Antibody Fv edits against a halobacterial O-acetyltransferase

A lone arginine stands out among the acidic, proline and aliphatic residues of this site on an O-acetyltransferase from Halobacteria. All structures and binding effects described here are computed, not measured.

Target sequence (possibly a single domain): MTEDPRDRFDEWEQPEIRDGELTEYNWVVHKPEGLELAKYVDIGAFTVINAHAGILIESGVQIGPHCDIHSNSTIDGEEGPIVIRDGARIGSHTTILPNVEIGENALVGSHSLVCEDVPPGEFVTGVPATLKE

Starting Fv: VH: EVKLVESGPELKKPGETVKISCKASGFTFTQKAINWVKQAPGKGLKWMGWINVGQGQPTYADDFKGRFAFSLETSASTAYLQINNLKNEDTATYFCARRSSGSDTDDYWGQGTTLTVSS VL: DIVMTQAPATLSVTPGDRVSLSCRASQSVAFLVYWYQQKSHESPRLLLKYASISLSGIPSRFSGSGSGSDFTLTINSVEPEDVGMYYCQNTGQEQYTFGGGTKLEIK

The predicted pose of the binder on its target:
């Protein structure tokens, strides 16, 4: 597990986010007006965030590289907000589908497909992601 | 059919202990959090906290840190609320509820357990 | 803890009235507010999640709005069966506090 982002940042600078353009950290947001991004969030390179139907990412969240966080899926017509609660950690190469809430300090393993809420403190992994243990 | 069924009414004296049960059926118990909510007679709802069914870790609302304990018996699909050293202000109806979240289309509550604490 | 303040405490209305119930959070909770109805002698029922998203089977006369710290539940045309208590709940951070409630009654 990596350290809490609040421990890794001396001072927080809000990243500049333009619709569909890579940020200086090489991740991208579509429809950034739908994104609420708290302080001290660590997002890995080449993660794609589609905030069309609303996304909240709370403080201290860590998201690995190459994730897909989609509040809107045009292929199956699903949409709805995604909420990633304080201190949650999302492993690399993970897809989060519409209408999913990731609870406080929850842990999502790398290469997961998250189709359902993850209760606070739970550890899920896999395709589809289920409780590890 | 998803159901939460709570244990029956309790009549207790101050200083005693009570344990209220909440039995779940019709869903995978280990993947859902169980919330506890207090409602004193004629009063509003107070969130007491929740228990993470997977890891068995409770989170308590600030007003309920101390005499209150959440626990689980996963083999029986049952959550418990224990209240130690009962006080008159513990007189209330206690609800268990499946934690509502973004992916849920339905809401599930127990019928409530009435606890009366009197000398 | 986030304090959720509901107003008015009691709302006396005539069937068919359009009514609005207020819920204010002591600090921002984004869209993380739930609205519940509790009829006399019943368990609460969730009406709206995330401030404005209706659950399956909730009558269309119920709608919600707001974000940040100010939230409103609107009943476009009150029906006699809507009598009861209405609670908002913050689902932000670790403490999921309820508001004090608004009693809806018919004149």
């Amino acid at each position: 597990m990596t350290e809490d982002p609040r421990d890794r940042f001396d001072e927080w600078e809000q990243p500049e986010i333009r619709d569909g353009e890579l940020t200086e950290y090489n991740w991208v947001v579509h429809k950034p007006e739908g994104l609420e991004l708290a302080k001290y969030v660590d997002i890995g390179a080449f993660t794609v965030i589609n905030a069309h139907a609303g996304i909240l990412i709370e403080s201290g969240v860590q998201i690995g590289p190459h994730c897909d966080i989609h509040s809107n899926s045009t292929i199956d017509g699903e949409e709805g907000p995604i909420v990633i609660r304080d201190g949650a950690r999302i492993g690399s190469h993970t897809t989060i589908l519409p209408n999913v809430e990731i609870g406080e300090n929850a842990l999502v393993g790398s290469h997961s497909l998250v189709c359902e809420d993850v209760p606070p403190g739970e550890f899920v992994t896999g395709v589809p992601a289920t409780l590890k243990e | 059919e998803v159901k939460l069924v709570e244990s029956g009414p309790e009549l207790k004296k101050p200083g005693e202990t009570v344990k209220i049960s909440c039995k779940a059926s019709g869903f995978t118990f280990t993947q859902k959090a169980i919330n506890w909510v207090k409602q004193a007679p004629g009063k509003g709802l107070k969130w007491m906290g929740w228990i993470n069914v997977g890891q068995g870790q409770p989170t308590y609302a600030d007003d309920f840190k101390g005499r209150f304990a959440f626990s689980l018996e996963t083999s029986a699909s049952t959550a418990y609320l224990q209240i130690n050293n009962l006080k008159n202000e513990d007189t209330a109806t206690y609800f268990c509820a499946r934690r509502s979240s973004g992916s849920d289309t339905d809401d599930y509550w127990g019928q409530g357990t009435t606890l009366t604490v009197s000398s | 803890d986030i304090v959720m303040t509901q107003a008015p405490a009691t709302l006396s209305v005539t069937p068919g009235d359009r009514v609005s119930l207020s819920c204010r959070a002591s600090q921002s909770v984004a869209f993380l507010v739930y609205w519940y109805q509790q009829k006399s002698h019943e368990s609460p029922r969730l009406l709206l999640k995330y401030a404005s998203i209706s659950l399956s089977g909730i009558p269309s006369r119920f709608s919600g709005s707001g974000s940040g710290s100010d939230f409103t539940l609107t009943i476009n045309s009150v029906e006699p069966e809507d009598v009861g208590m209405y609670y908002c709940q913050n689902t932000g951070q670790e403490q999921y506090t309820f508001g004090g409630g608004t009693k809806l009654e018919i004149k």

Heavy- and light-chain residues carry the prefixes H: and L:, and target residues have none. Numbering is sequential along each chain. Each design is built on and compared with the reference, the best design so far, which is initially the starting Fv.

Design 1. H:S103->Y replaces a CDR-H3 serine that hydrogen-bonds to D117 and, backbone to backbone, to N99. Predicted affinity is lower. No reliable binding mode emerges, perhaps because the ring cannot fit where the serine does.

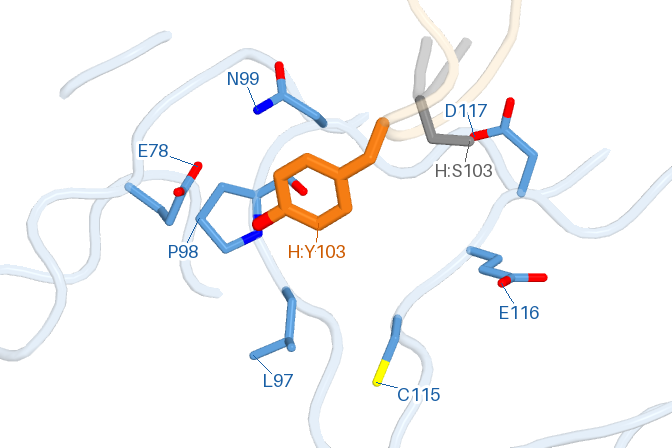
H:S103->Y on the reference pose near N99 and D117, with the old side chain gray, the new one orange and target residues blue. These views use one predicted model apiece and draw its polar contacts as dashes; only those that persist from model to model count as bonds in the text.

Design 2. H:R99->I removes a CDR-H3 arginine that forms a salt bridge with E101 but lies near the like-charged R85. The edit is predicted to be neutral. Isoleucine makes no lasting contact, and the lost attraction may be offset by relief from repulsion.

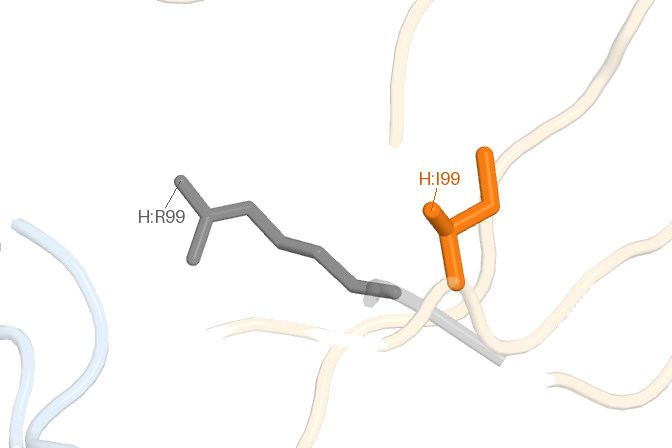
H:R99->I, with the old binder overlaid on the new pose and no target residue near enough to draw.

Design 3. H:S101->K changes a CDR-H3 serine that rests against D117 and hydrogen-bonds to it. The modelled interface deteriorates. The Fv has no dependable placement, suggesting that a long side chain fits poorly despite its complementary charge.

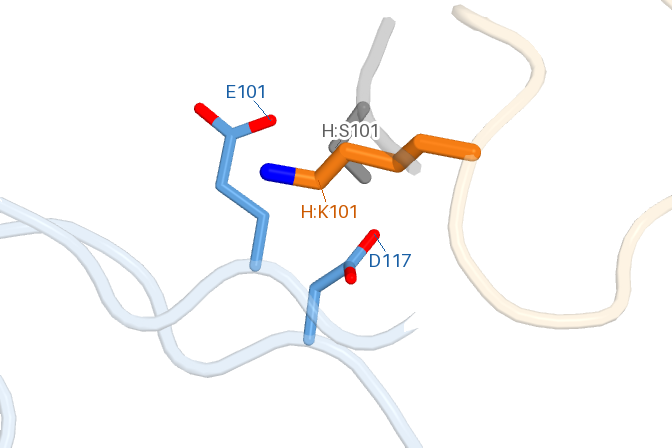
H:S101->K beside E101 and D117.

Design 4. H:Q55->N shortens a CDR-H2 residue that touches E122 and bonds to the G121 backbone, while H:R99->H replaces the partner of E101. Predicted affinity falls. The complex is too uncertain to assign contacts or blame either edit.

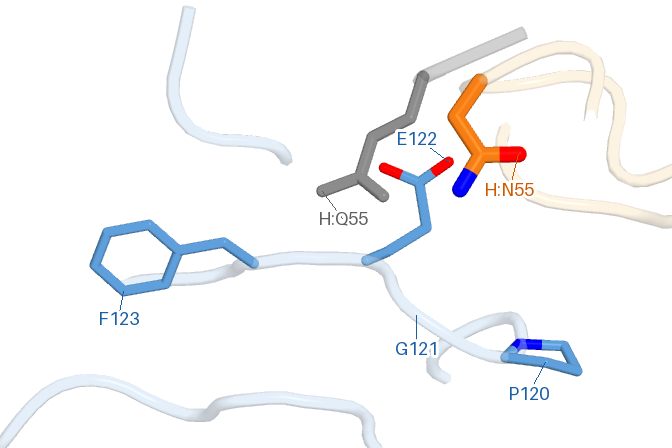
H:Q55->N near P120, G121 and E122.

Design 5. H:R99->K keeps the positive charge at the position facing E101 and R85. Predicted affinity is essentially unchanged. Lysine finds no stable partner, which again suggests that the original salt bridge adds little overall.

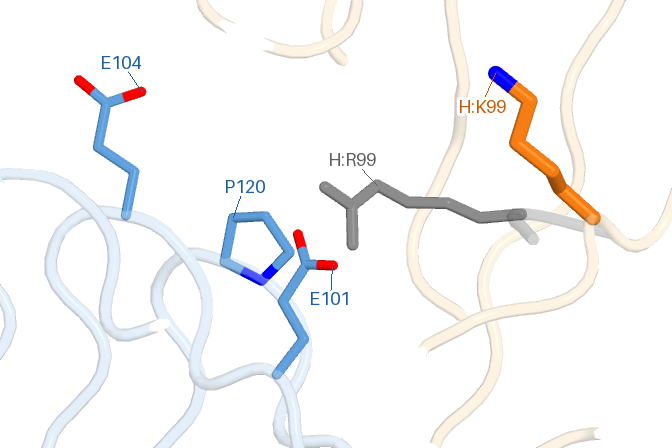
H:R99->K with E101, E104 and P120.

Design 6. H:W50->I and L:Y50->L replace two aromatics: the CDR-H2 tryptophan lies on P120, and the CDR-L2 tyrosine covers P81 and V83 and hydrogen-bonds to E101. The pair is predicted to be deleterious. No convincing pose remains. Smaller aliphatic groups may cover these surfaces poorly, though the two effects cannot be separated.

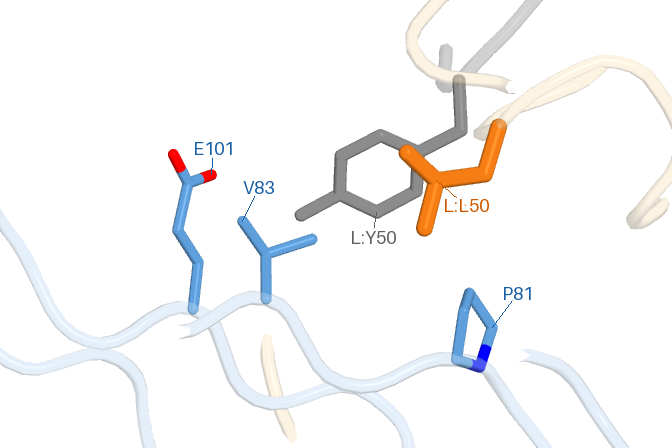
L:Y50->L beside P81, V83 and E101.

Design 7. H:A33->I enlarges a CDR-H1 alanine with no consistent target contact. Predicted affinity is much higher, and this design becomes the reference. Isoleucine reaches P119, probably filling a gap over the nonpolar ring. H:Q31 now meets T130, H:K32 pairs with E116, and H:D104 no longer sits near the like-charged D117, although H:S103 loses two hydrogen bonds.

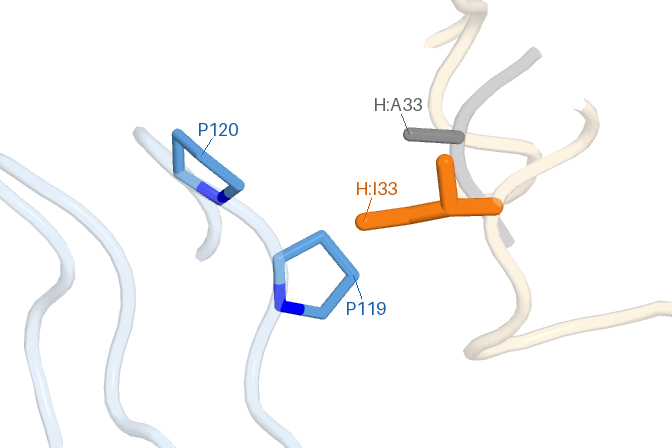
H:A33->I next to P119 and P120.

Design 8. L:T91->V removes the hydroxyl of a CDR-L3 threonine whose backbone hydrogen-bonds to R85. The modelled interface deteriorates. The Fv shifts, the R85 bond is lost, and valine only grazes L56. Since valine has the same backbone, the hydroxyl may help position this loop.

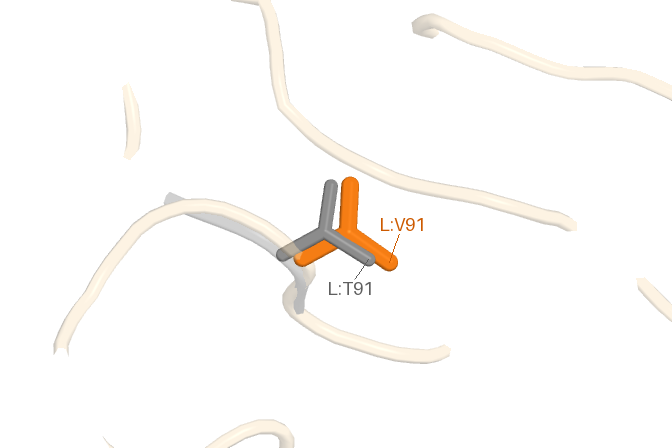
L:T91->V, with the old binder overlaid on the new pose and no target residue within drawing range.

Design 9. H:Q31->N shortens the CDR-H1 glutamine that lies against T130. Predicted affinity falls. Asparagine merely brushes P119, and both the H:K32 salt bridge and the H:I33 packing disappear. Glutamine's reach apparently helps seat the whole loop.

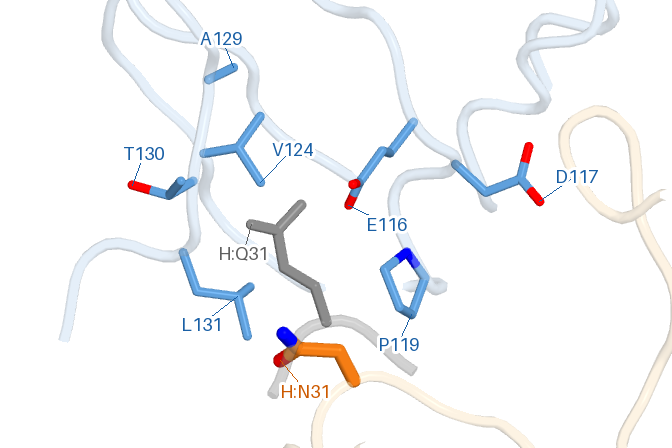
H:Q31->N among E116, D117, P119 and T130.

Design 10. H:S101->R replaces the serine that touches D117 and now bonds to its backbone. The edit is predicted to be deleterious. Arginine forms a salt bridge with E101, but H:Q31 and H:K32 lose T130 and E116. Accommodating its length seems to cost more than the new pairing returns.

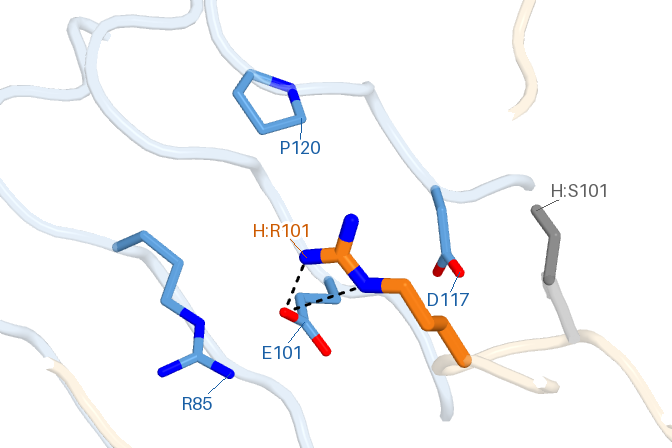
H:S101->R near R85, E101 and D117, with the old binder overlaid on the new pose.

Design 11. H:S101->Y puts a ring in place of the same serine beside D117. Predicted affinity is much lower. Tyrosine contacts E101, G103 and P120, but the Fv moves and H:Q31, H:K32 and H:I33 all lose their partners. Bulk here appears to displace CDR-H1.

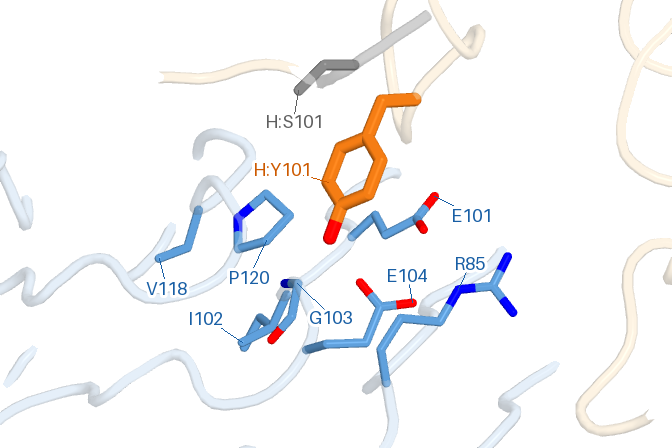
H:S101->Y near E101, G103 and P120, with the old binder overlaid on the new pose.

Design 12. H:S100->N alters a CDR-H3 serine in marginal contact with D117. Predicted affinity is lower. Asparagine gains no steady contact, while H:Q31, H:K32 and H:S101 each lose one. The cause is unclear, but may involve loop shape.

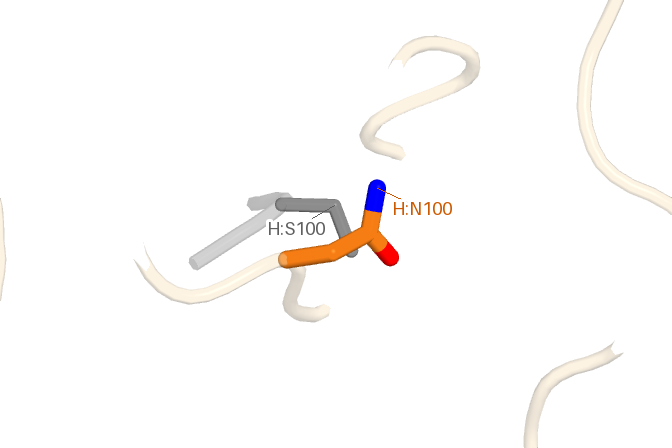
H:S100->N, with the old binder overlaid on the new pose and no target residue close enough to show.

Design 13. H:S100->P changes that serine at the edge of D117, and L:I53->Q changes a CDR-L2 isoleucine resting on P81. Together they are predicted to be neutral. Proline still skims D117, and glutamine keeps P81 while bonding to N99. Loss of the H:Q31 contact with T130 may cancel any gain. Neither edit is retained.

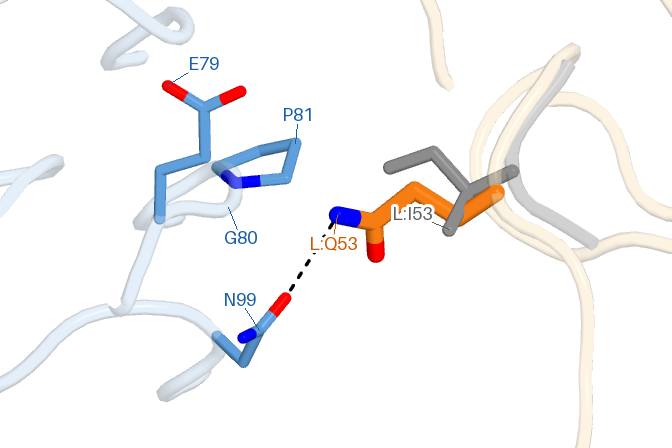
L:I53->Q beside E79, G80, P81 and N99.

Design 14. H:G102->R adds a side chain to a CDR-H3 glycine that bonds to N99 backbone to backbone. Predicted affinity rises, making this the reference. Arginine lies along L97, N99, C115 and E116, hydrogen-bonds to the P98 and C115 backbones, and forms a salt bridge with E78. This position evidently has room for a long cation, with carbonyl and carboxylate oxygens to receive it.

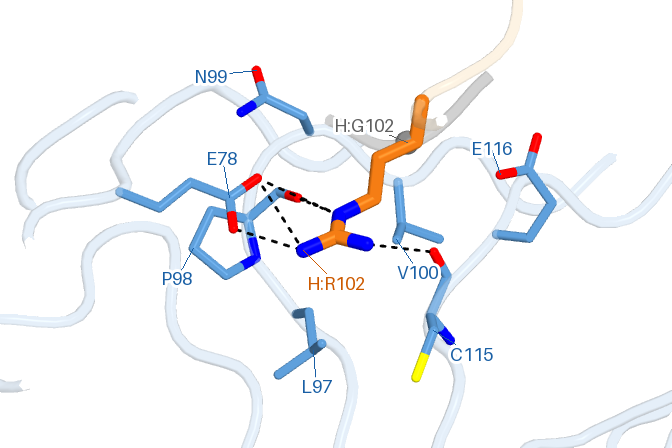
H:G102->R among E78, L97, P98, N99, C115 and E116.

Design 15. H:Q55->S trims the glutamine that bonds to the G121 backbone and, through its own backbone, to E122, while L:I53->W enlarges the residue on P81. The modelled interface improves, and both edits enter the reference. Serine keeps only the E122 bond, tryptophan spreads across E79, G80 and P81, and H:R102 gains V100. The broad ring plausibly suits this glycine-proline surface, but neither edit is tested alone.

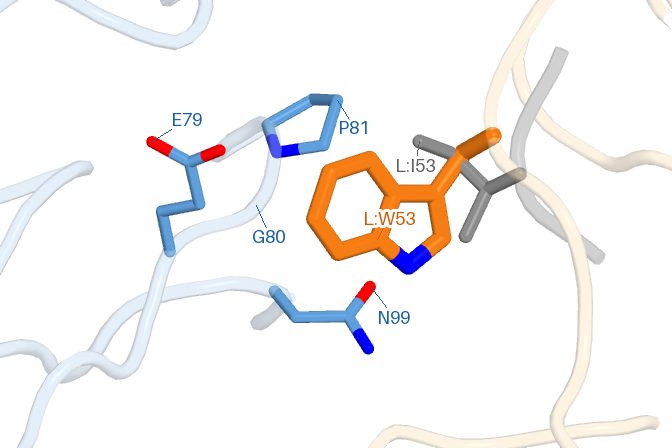
L:I53->W with E79, G80, P81 and N99.

Design 16. H:Q57->K changes a CDR-H2 glutamine with no regular target contact, and H:S101->R again replaces the serine against D117. Predicted affinity falls sharply. Lysine finds no partner. Arginine pairs with E116, but H:Q31 loses D117 and P119, and H:R102 loses V100. This resembles design 10, although a contribution from the lysine cannot be excluded.

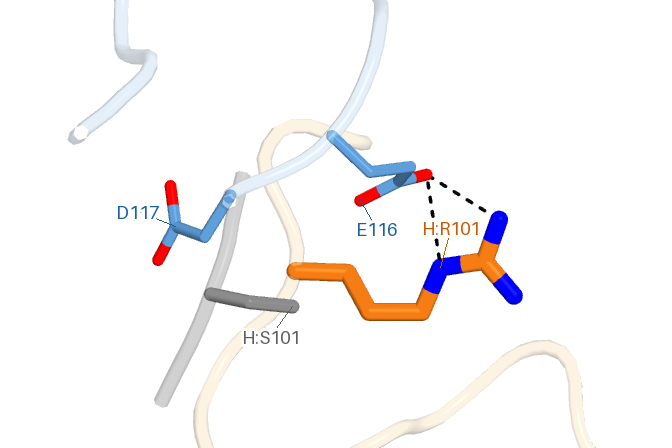
H:S101->R beside E116 and D117.

Design 15 is the best overall, carrying H:A33->I, H:Q55->S, H:G102->R and L:I53->W. Its interface is modelled with confidence, and its predicted affinity is much higher than that of the starting Fv.

Final Fv: VH: EVKLVESGPELKKPGETVKISCKASGFTFTQKIINWVKQAPGKGLKWMGWINVGSGQPTYADDFKGRFAFSLETSASTAYLQINNLKNEDTATYFCARRSSRSDTDDYWGQGTTLTVSS VL: DIVMTQAPATLSVTPGDRVSLSCRASQSVAFLVYWYQQKSHESPRLLLKYASWSLSGIPSRFSGSGSGSDFTLTINSVEPEDVGMYYCQNTGQEQYTFGGGTKLEIK

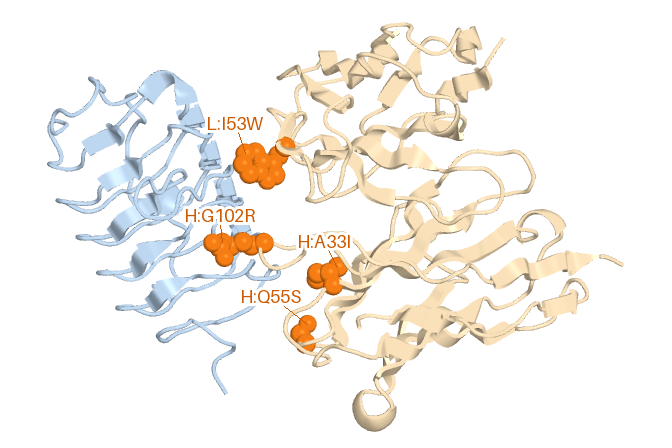
The final complex, with the target pale blue, the Fv pale orange and side chains that differ from the start as orange spheres.

The predictions favor nonpolar cover for the target's prolines: isoleucine at H:33 on P119 and, less certainly, aromatics at L:50 and L:53 around P81. L:F31 and L:L32, never edited, extend this cover to L56 and V83. They also favor arginine at H:102, reaching the P98 and C115 backbones, glutamine at H:31 near D117, P119 and L131, and threonine at L:91 by R85. H:N52 and H:S55 hydrogen-bond to E122.

Positive charge alone is not enough on this acidic site, and the H:R99 salt bridge appears dispensable. The predictions favor keeping serine at H:101 and, on the evidence of one early design, H:103. They argue against shortening H:Q31, replacing both position-50 aromatics, or adding bulk that gains a local contact while unseating CDR-H1.